# Substitutions in a nanobody against a carrier domain

The target is a carrier domain-containing protein from Corallococcus llansteffanensis.

Target sequence: MMRPELRNTVIDEVMKRVRAGMAAPPDDGAELASLGIDSMDIITILTNLEKRAGLDFDRIVGLTPPKTLEDLLTMVEGACA

Starting nanobody, numbered sequentially along the chain: QVQLVESGGGLAQAGGSLRLSCAASGRTSSIIVMAWFRQPPGKEREFVAAGFRADGRTYYADSVKGRFTISRDNAKNTVYLQMNSLKPEDTAVYYCAARLEIGNIFSDANYYWGQGTQVTVSS

Folding the sequences together gives this model.
């Protein structure tokens, strides 16, 4: 049950880094790689969420990498207690 | 795709210092984490320290916190491990490691590895 404000912040960071020409947020099932988001982008997103949403980066450094937007949302929800 | 060459190992006395270096070549722009692991005699390889390329944040094993420092010279694609207040328990082969994908940085999975450099700390 992700709070809407946290979800919106995640979506905002994702949309800054998707491939050119995408006007609307992708479905949660979209693979991050298909959006043009690589591992460096994911680290940047998480670092920015640390600043914007209080994400505890220490909670994520031992986790399996997210493959989809849903995976990323779940990871962020778990790290923002 | 990524080659890592360690240097700086050797013999030290307890309480002494050593500085390890690791030069990276190949697909160095794709590296997201540089790390050091070590394998003590007769034991499994264990995490020592890691540094993230993006923001320079660092992580340390509890056994080395306050004594070891990881640092990086991005211009030379080189990572260092400054090892102070050495103890005989620090005796191990030290491995430089690089990761190109996000994941569990404390596990030795999904890293590229150097060949290792021996550190021996005498009492």
């Amino acid at each position: 049950m992700m709070r809407p404000e946290l979800r919106n912040t995640v979506i905002d960071e994702v949309m800054k880094r998707v491939r050119a020409g995408m006007a609307a947020p992708p479905d949660d099932g979209a693979e991050l790689a298909s959006l043009g988001i690589d591992s460096m982008d994911i680290i940047t997103i998480l670092t920015n969420l640390e600043k914007r949403a209080g994400l505890d980066f220490d909670r994520i450094v031992g986790l399996t990498p997210p493959k989809t937007l849903e995976d990323l949302l779940t990871m962020v929800e778990g790290a923002c207690a | 795709q990524v080659q890592l060459v360690e240097s700086g190992g050797g013999l030290a006395q307890a309480g002494g210092s050593l500085r390890l270096s690791c030069a990276a070549s190949g697909r160095t722009s794709s590296i997201i984490v540089m790390a050091w692991f070590r394998q003590p005699p007769g034991k499994e390889r264990e995490f020592v320290a890691a540094g993230f390329r993006a923001d320079g944040r660092t992580y340390y094993a509890d056994s080395v916190k306050g004594r070891f420092t990881i640092s990086r010279d991005n211009a030379k694609n080189t990572v260092y491990l400054q090892m102070n207040s050495l103890k005989p328990e620090d005796t191990a082969v030290y491995y430089c490691a690089a990761r190109l994908e996000i994941g569990n940085i404390f596990s030795d999975a999904n890293y590229y590895w150097g060949q290792g450099t021996q550190v021996t700390v005498s009492s």

All structures and binding effects here are computed, and none was measured experimentally.

## F to L at position 52, R to W at position 57

In CDR2, the binder's F52 rests against target I43, F57 and V61. Its R57 forms a salt bridge with target E50 and leans on target F57. Is this design going to bind worse?

Result: Yes, much worse, by prediction. No reliable binding pose emerges. Losing an aromatic ring, a charge pair or both could be responsible.

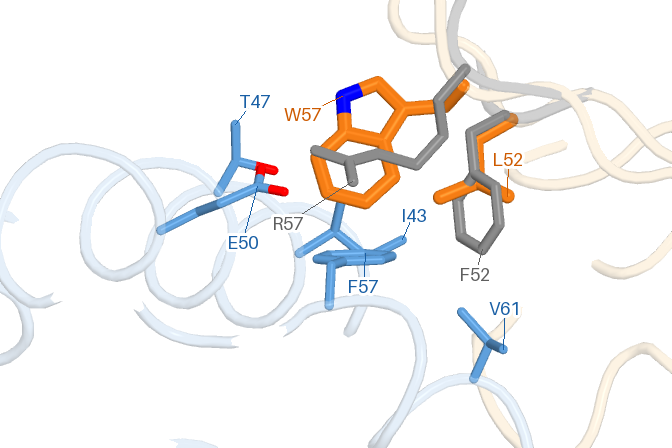
Substitutions at 52 and 57 overlaid on the earlier pose near target I43, E50, F57 and V61, with old side chains gray, new ones orange and target residues blue. Only one of the repeated predictions is pictured each time, with dashes for its possible hydrogen bonds; only those that persist from model to model count as bonds in the text.

## Y to G at position 59

The binder's Y59, also in CDR2, hydrogen-bonds to target D58 and lies against D58 and V61. True or false: would glycine here favor binding?

Result: False; it is predicted to disfavor binding strongly, and the pose becomes uncertain. Glycine offers neither the hydroxyl nor the ring, and both probably help.

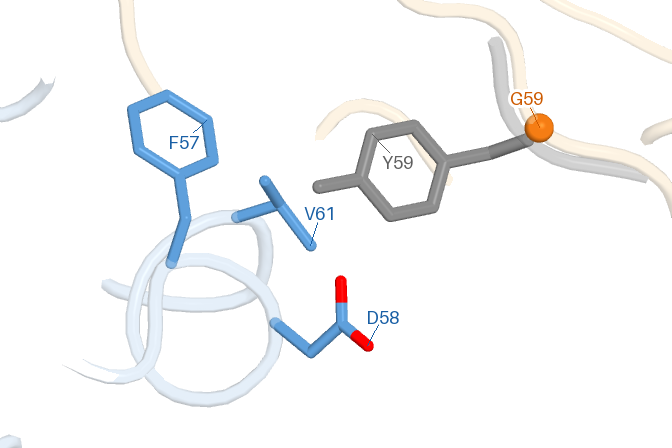
Y to G at position 59, overlaid on the earlier pose near target F57, D58 and V61.

## R to M at position 53, I to F at position 102

The binder's R53 only grazes target M40. In CDR3, I102 makes a backbone hydrogen bond to target S39 and contacts I43 and P65. Would these substitutions hurt binding?

Result: No, they should actually help, and both enter the running best. M53 makes no lasting contact. F102 keeps the hydrogen bond and nestles among target I42, L46, I60, P65, P66 and M75, while binder D55 no longer sits near the like-charged target E50. Filling a hydrophobic pocket is the likeliest benefit, though neither substitution is tested alone.

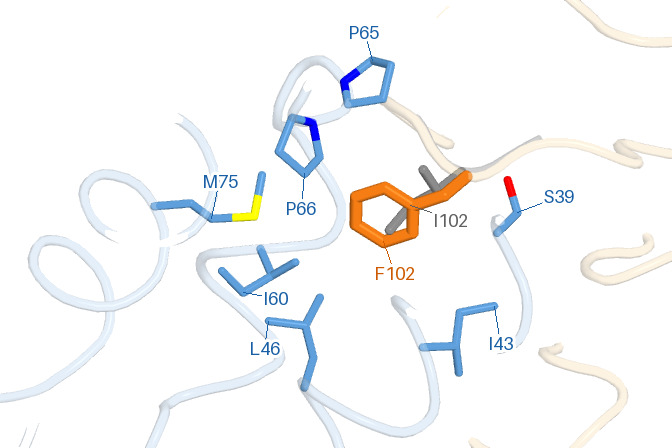
I to F at position 102, with target S39, I43, L46, I60, P65, P66 and M75.

## I to V at position 32, G to N at position 103

The binder's I32, in CDR1, covers target M40 and I43, while G103 brushes target V61, L63 and P65. Is this pair likely to make the binder stickier?

Result: No, likely far less sticky, with no dependable pose. Valine may fall short of the target helix, or asparagine may crowd the target loop.

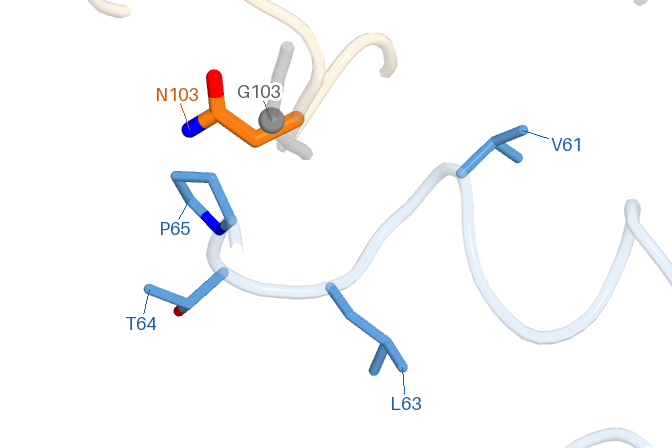
G to N at position 103, beside target V61, L63, T64 and P65.

## L to K at position 100, G to K at position 103

The binder's L100 scarcely reaches target S39, and G103 skims target V61, L63 and P65. How would you describe the impact of two lysines?

Result: Strongly negative, most likely. The model cannot place the binder confidently. A long, charged side chain seems ill suited to the nonpolar surface by position 103, although losing L100 may also matter.

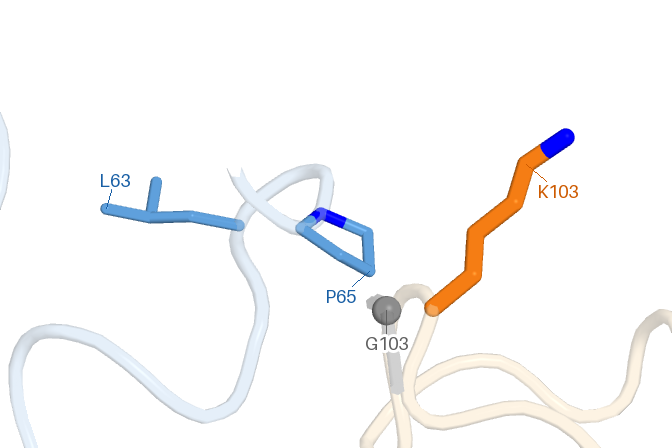
G to K at position 103, beside target L63 and P65.

## G to A at position 103

This substitution adds just a methyl group where the binder's G103 passes target V61, L63 and P65. Is this design going to bind worse?

Result: Yes, it is predicted to bind worse. A103 makes the same light contacts, but neighboring F102 loses target M75. Glycine's small size or backbone freedom may let that ring seat fully, which would also fit the asparagine and lysine designs.

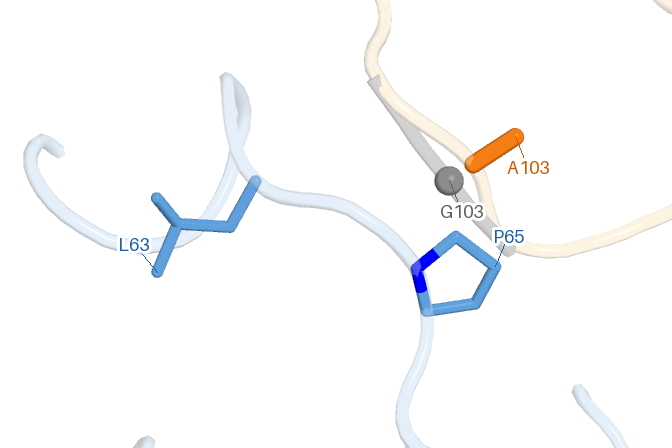
G to A at position 103, beside target L63 and P65.

## F to K at position 52, L to I at position 100

In the running best, F52 lies on target F57 and V61, and L100 is at the fringe of target S39. True or false: would these substitutions favor binding?

Result: False; predicted binding falls sharply, and no convincing pose remains. A charge against a hydrophobic patch is the obvious suspect, but the branched isoleucine could also disturb CDR3.

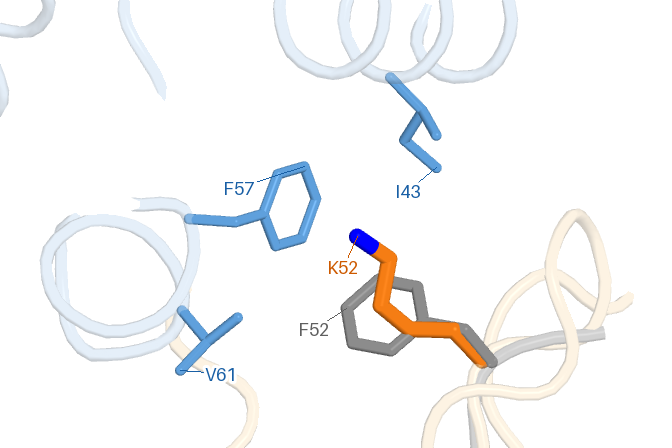
F to K at position 52, overlaid on the earlier pose near target I43, F57 and V61.

## F to L at position 102, F to L at position 106

The binder's F102 fills the pocket around target L46, I60 and P65, and F106 covers target V61 and G62. Would two leucines hurt binding?

Result: Yes, they are predicted to hurt badly, leaving the pose unresolved. Leucine is hydrophobic too, so ring size and shape probably matter at one or both sites.

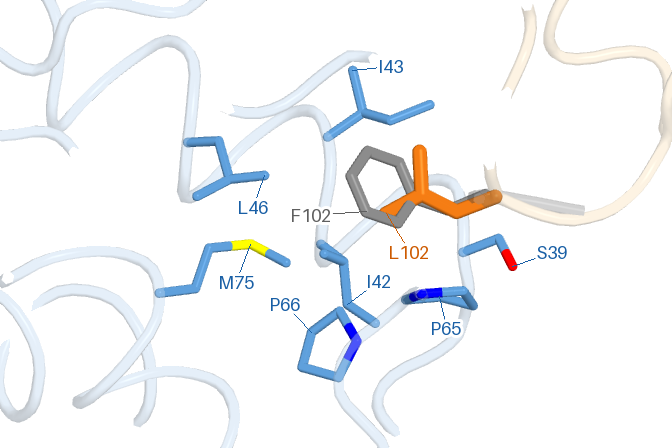
F to L at position 102, with target S39, I42, I43, L46, P65, P66 and M75.

## R to H at position 57

The binder's R57 pairs with target E50 and rests on target F57. Is histidine likely to make the binder stickier?

Result: No, likely less sticky. H57 still touches target F57, but the salt bridge becomes a hydrogen bond. Binder D55 gains a hydrogen bond to target T47 while coming close to the negative E50. The shorter, mostly neutral histidine probably complements this acidic spot less well.

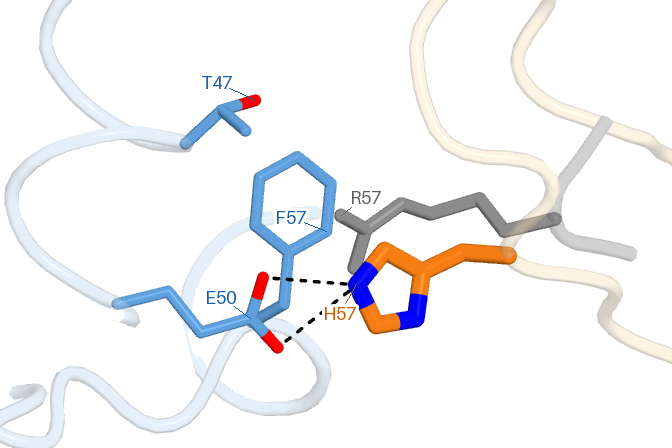
R to H at position 57, with target T47, E50 and F57.

## R to Y at position 57, F to P at position 106

The running best still has R57 bridging to target E50 and F106 over target V61 and G62. How would you describe the impact of replacing both?

Result: Very negative, most likely, with no trustworthy pose. Tyrosine lacks the positive charge, and proline removes a ring face while restricting the backbone. Either could explain the loss.

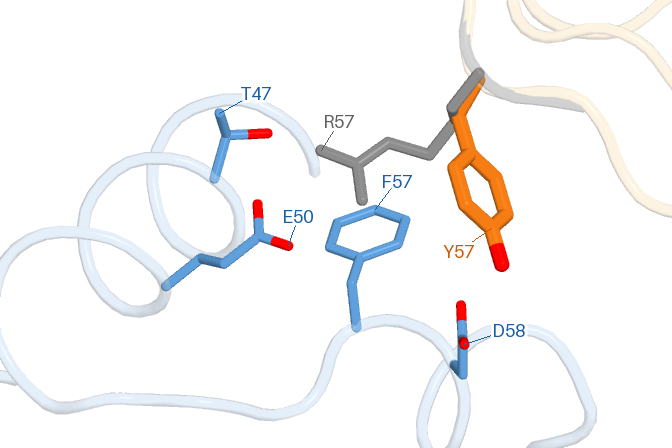
R to Y at position 57, overlaid on the earlier pose near target T47, E50, F57 and D58.

## E to L at position 101, I to Y at position 105

The binder's E101 makes glancing contact with target S39. Its I105 holds target V61 through side-chain packing and a hydrogen bond between backbones. Is this design going to bind worse?

Result: Yes, far worse in the model, which finds no settled pose. Tyrosine may be too bulky to preserve the backbone pairing, or E101 may help shape CDR3.

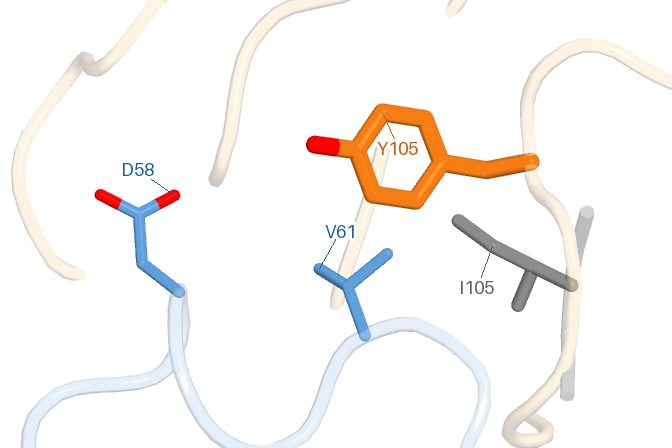
I to Y at position 105, beside target D58 and V61.

## F to Y at position 52

This substitution adds a hydroxyl to the binder ring that meets target F57 and V61. True or false: relative to the running best, would it favor binding?

Result: True, as computed, and Y52 joins the running best. It keeps those contacts and also reaches target I43. A snugger fit is plausible, but phenylalanine touches I43 in some designs too, so the contacts explain little.

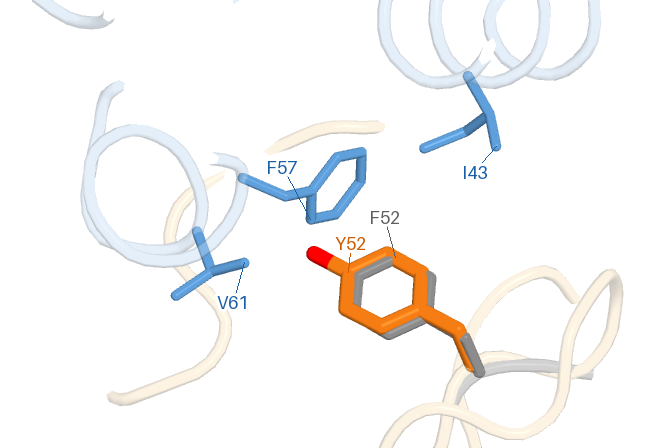
F to Y at position 52, with target I43, F57 and V61.

## V to A at position 33, Y to F at position 52

The binder's V33 has no persistent target contact, while Y52 sits on target I43, F57 and V61. Would trimming both hurt binding?

Result: Yes, the predicted damage is large. A33 stays clear of the target and F52 touches the same residues, so contacts do not account for it. Beyond undoing the previous gain, the design may lose internal support that V33 gives the loops.

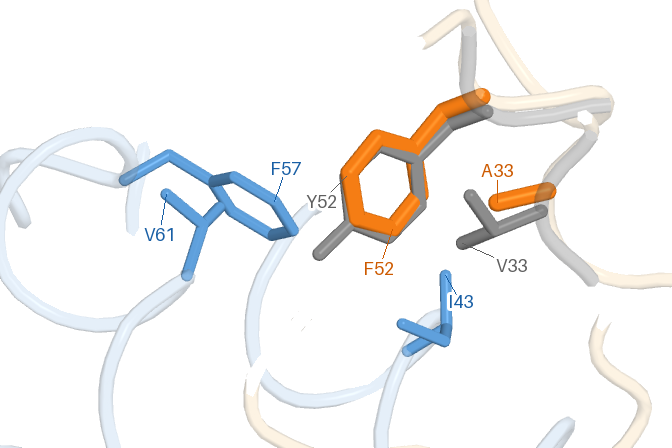
V to A at position 33 and Y to F at position 52, with target I43, F57 and V61.

## R to G at position 57

Glycine removes the entire binder side chain that reaches target E50 and F57. Is it likely to make the binder stickier?

Result: No, likely much less sticky, and the pose is in doubt. Histidine, which keeps a hydrogen bond and packing, costs less, suggesting that arginine contributes both charge and contact surface.

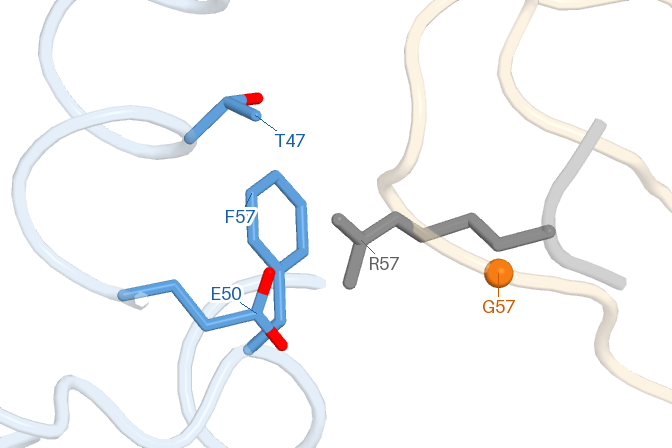
R to G at position 57, with target T47, E50 and F57.

## E to Q at position 101, N to R at position 104

The binder's E101 lightly touches target S39. Its N104 lies against target G62, hydrogen-bonds to that residue's backbone, and pairs its own backbone with target L63. How would you describe the impact of these substitutions?

Result: Heavily negative, most likely; no clear pose survives. Arginine may be too long to replace asparagine's short-range bond, and removing E101's charge may add to the cost.

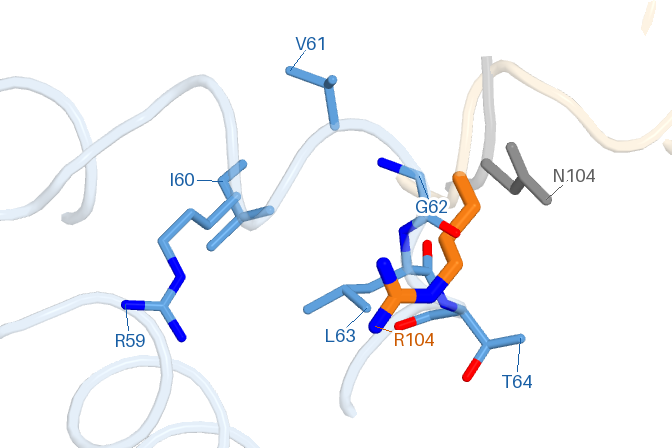
N to R at position 104, overlaid on the earlier pose along target R59 through T64.

## F to W at position 102, N to G at position 104

The binder's F102 occupies the hydrophobic pocket and bonds through its backbone to target S39, while N104 grips target G62 and L63. Is this design going to bind worse?

Result: Yes, it is expected to bind much worse. W102 touches the same pocket residues but loses the S39 bond. G104 pairs with the backbones of target V61 and L63 but gives up the G62 contacts, and binder E101 now meets target P65. An oversized ring or a looser loop may be responsible.

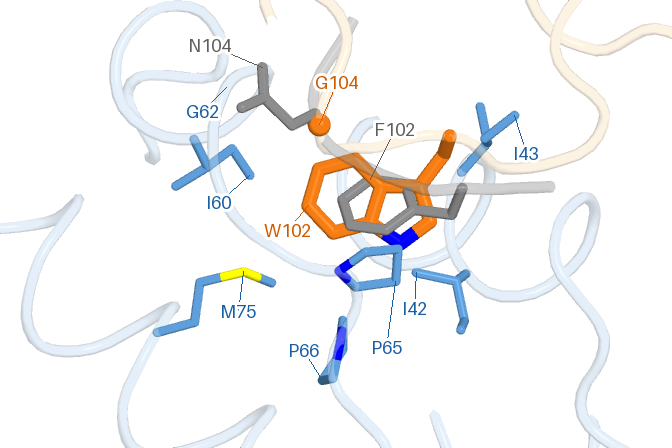
F to W at position 102 and N to G at position 104, with target I42, I43, I60, G62, P65, P66 and M75.

## F to N at position 106

The binder's F106 spreads its ring over target V61 and G62. True or false: would asparagine here favor binding?

Result: False; the predicted loss is large. N106 has no sustained contact with the target. A small polar side chain apparently cannot cover this surface as a flat ring does.

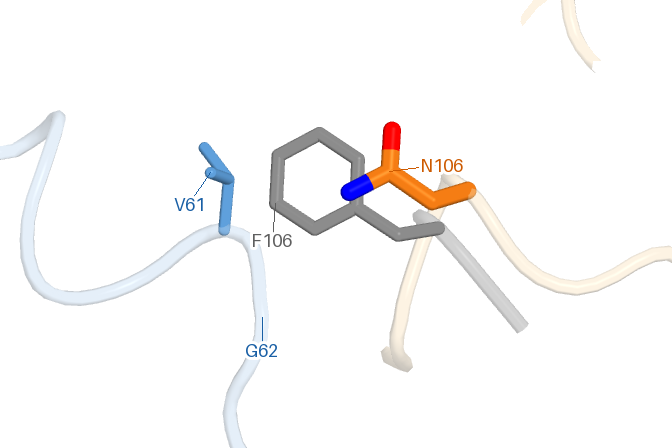
F to N at position 106, beside target V61 and G62.

## A to F at position 54, F to Y at position 106

The binder's A54 has no regular target contact, and F106 rests on target V61 and G62. Would enlarging both hurt binding?

Result: No, it should help, and both substitutions are carried forward. F54 reaches target I43, T47 and F57, Y106 preserves the old contacts, and binder F102 now also presses against target S39. The surface newly covered by F54 is an appealing explanation, but tyrosine's share cannot be separated.

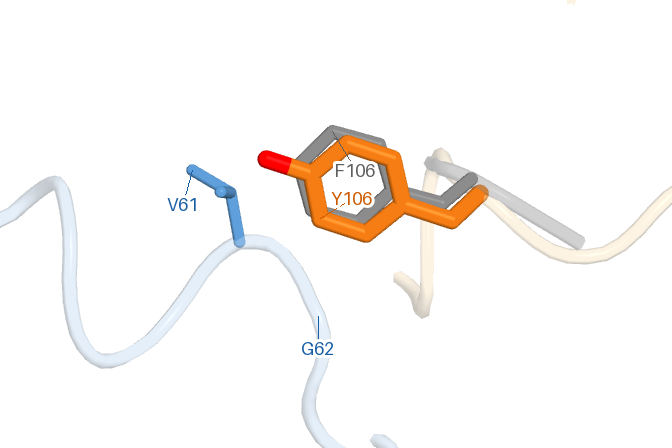
F to Y at position 106, beside target V61 and G62.

## E to Q at position 101, G to A at position 103

The binder's E101 just reaches target S39, and G103 grazes target V61, L63 and P65. Is this pair likely to make the binder stickier?

Result: No, likely far less sticky. Both new residues keep those faint contacts, but F102 loses its packing on target S39 and I60, and N104 loses its backbone bond to target L63. As with alanine alone, the neighbors suffer, suggesting a shifted loop; glutamine may contribute.

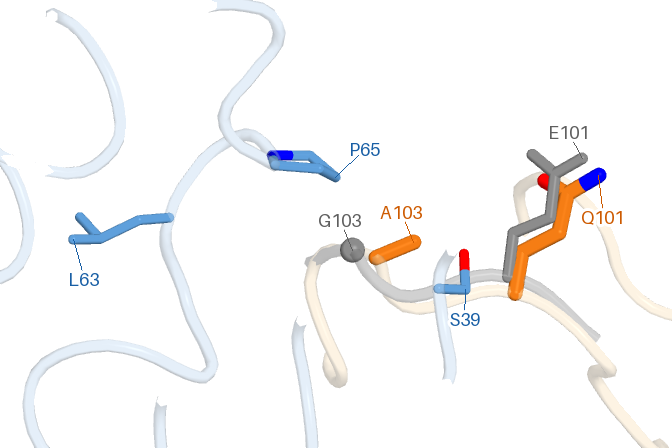
E to Q at position 101 and G to A at position 103, with target S39, L63 and P65.

## What this target wants from a binder

The best design overall carries Y52, M53, F54, F102 and Y106. It is predicted to bind far better than the starting nanobody, with a confidently modelled interface.

Final sequence: QVQLVESGGGLAQAGGSLRLSCAASGRTSSIIVMAWFRQPPGKEREFVAAGYMFDGRTYYADSVKGRFTISRDNAKNTVYLQMNSLKPEDTAVYYCAARLEFGNIYSDANYYWGQGTQVTVSS

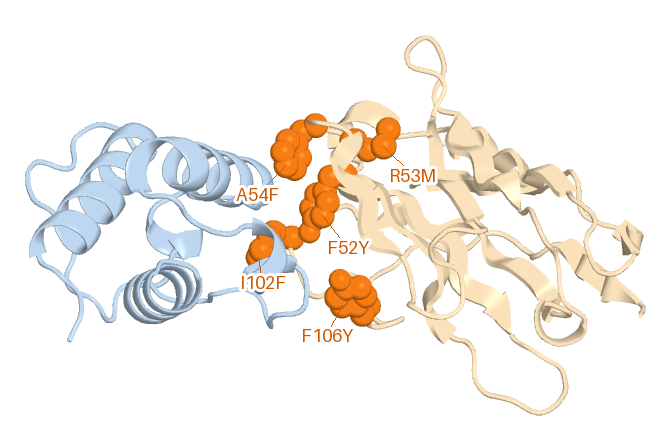
The final complex, with the target pale blue, the binder pale orange and side chains that differ from the start as orange spheres.

In CDR3, the predictions favor phenylalanine at 102, filling the pocket of target I42, I43, L46, I60, P65, P66 and M75 while its backbone bonds to S39. They favor glycine at 103, N104 and I105 hydrogen-bonded along the backbone of target V61 to L63, and an aromatic ring at 106 over target V61 and G62.

In CDR2, they favor aromatic residues at 52 and 54 against the hydrophobic surface around target F57, arginine at 57 for target E50, and tyrosine at 59 for target D58 and V61. In CDR1, I32 covers target M40 and I43. Support for binder positions 32, 54, 102, 104 and 105 comes only from contacts and paired substitutions.

The predictions argue against adding a side chain at 103, replacing R57, or stripping the rings from 52, 59, 102 or 106. They also suggest caution at V33, L100 and E101: these binder residues have little or no target contact, yet every paired design that changes one is predicted to bind much worse.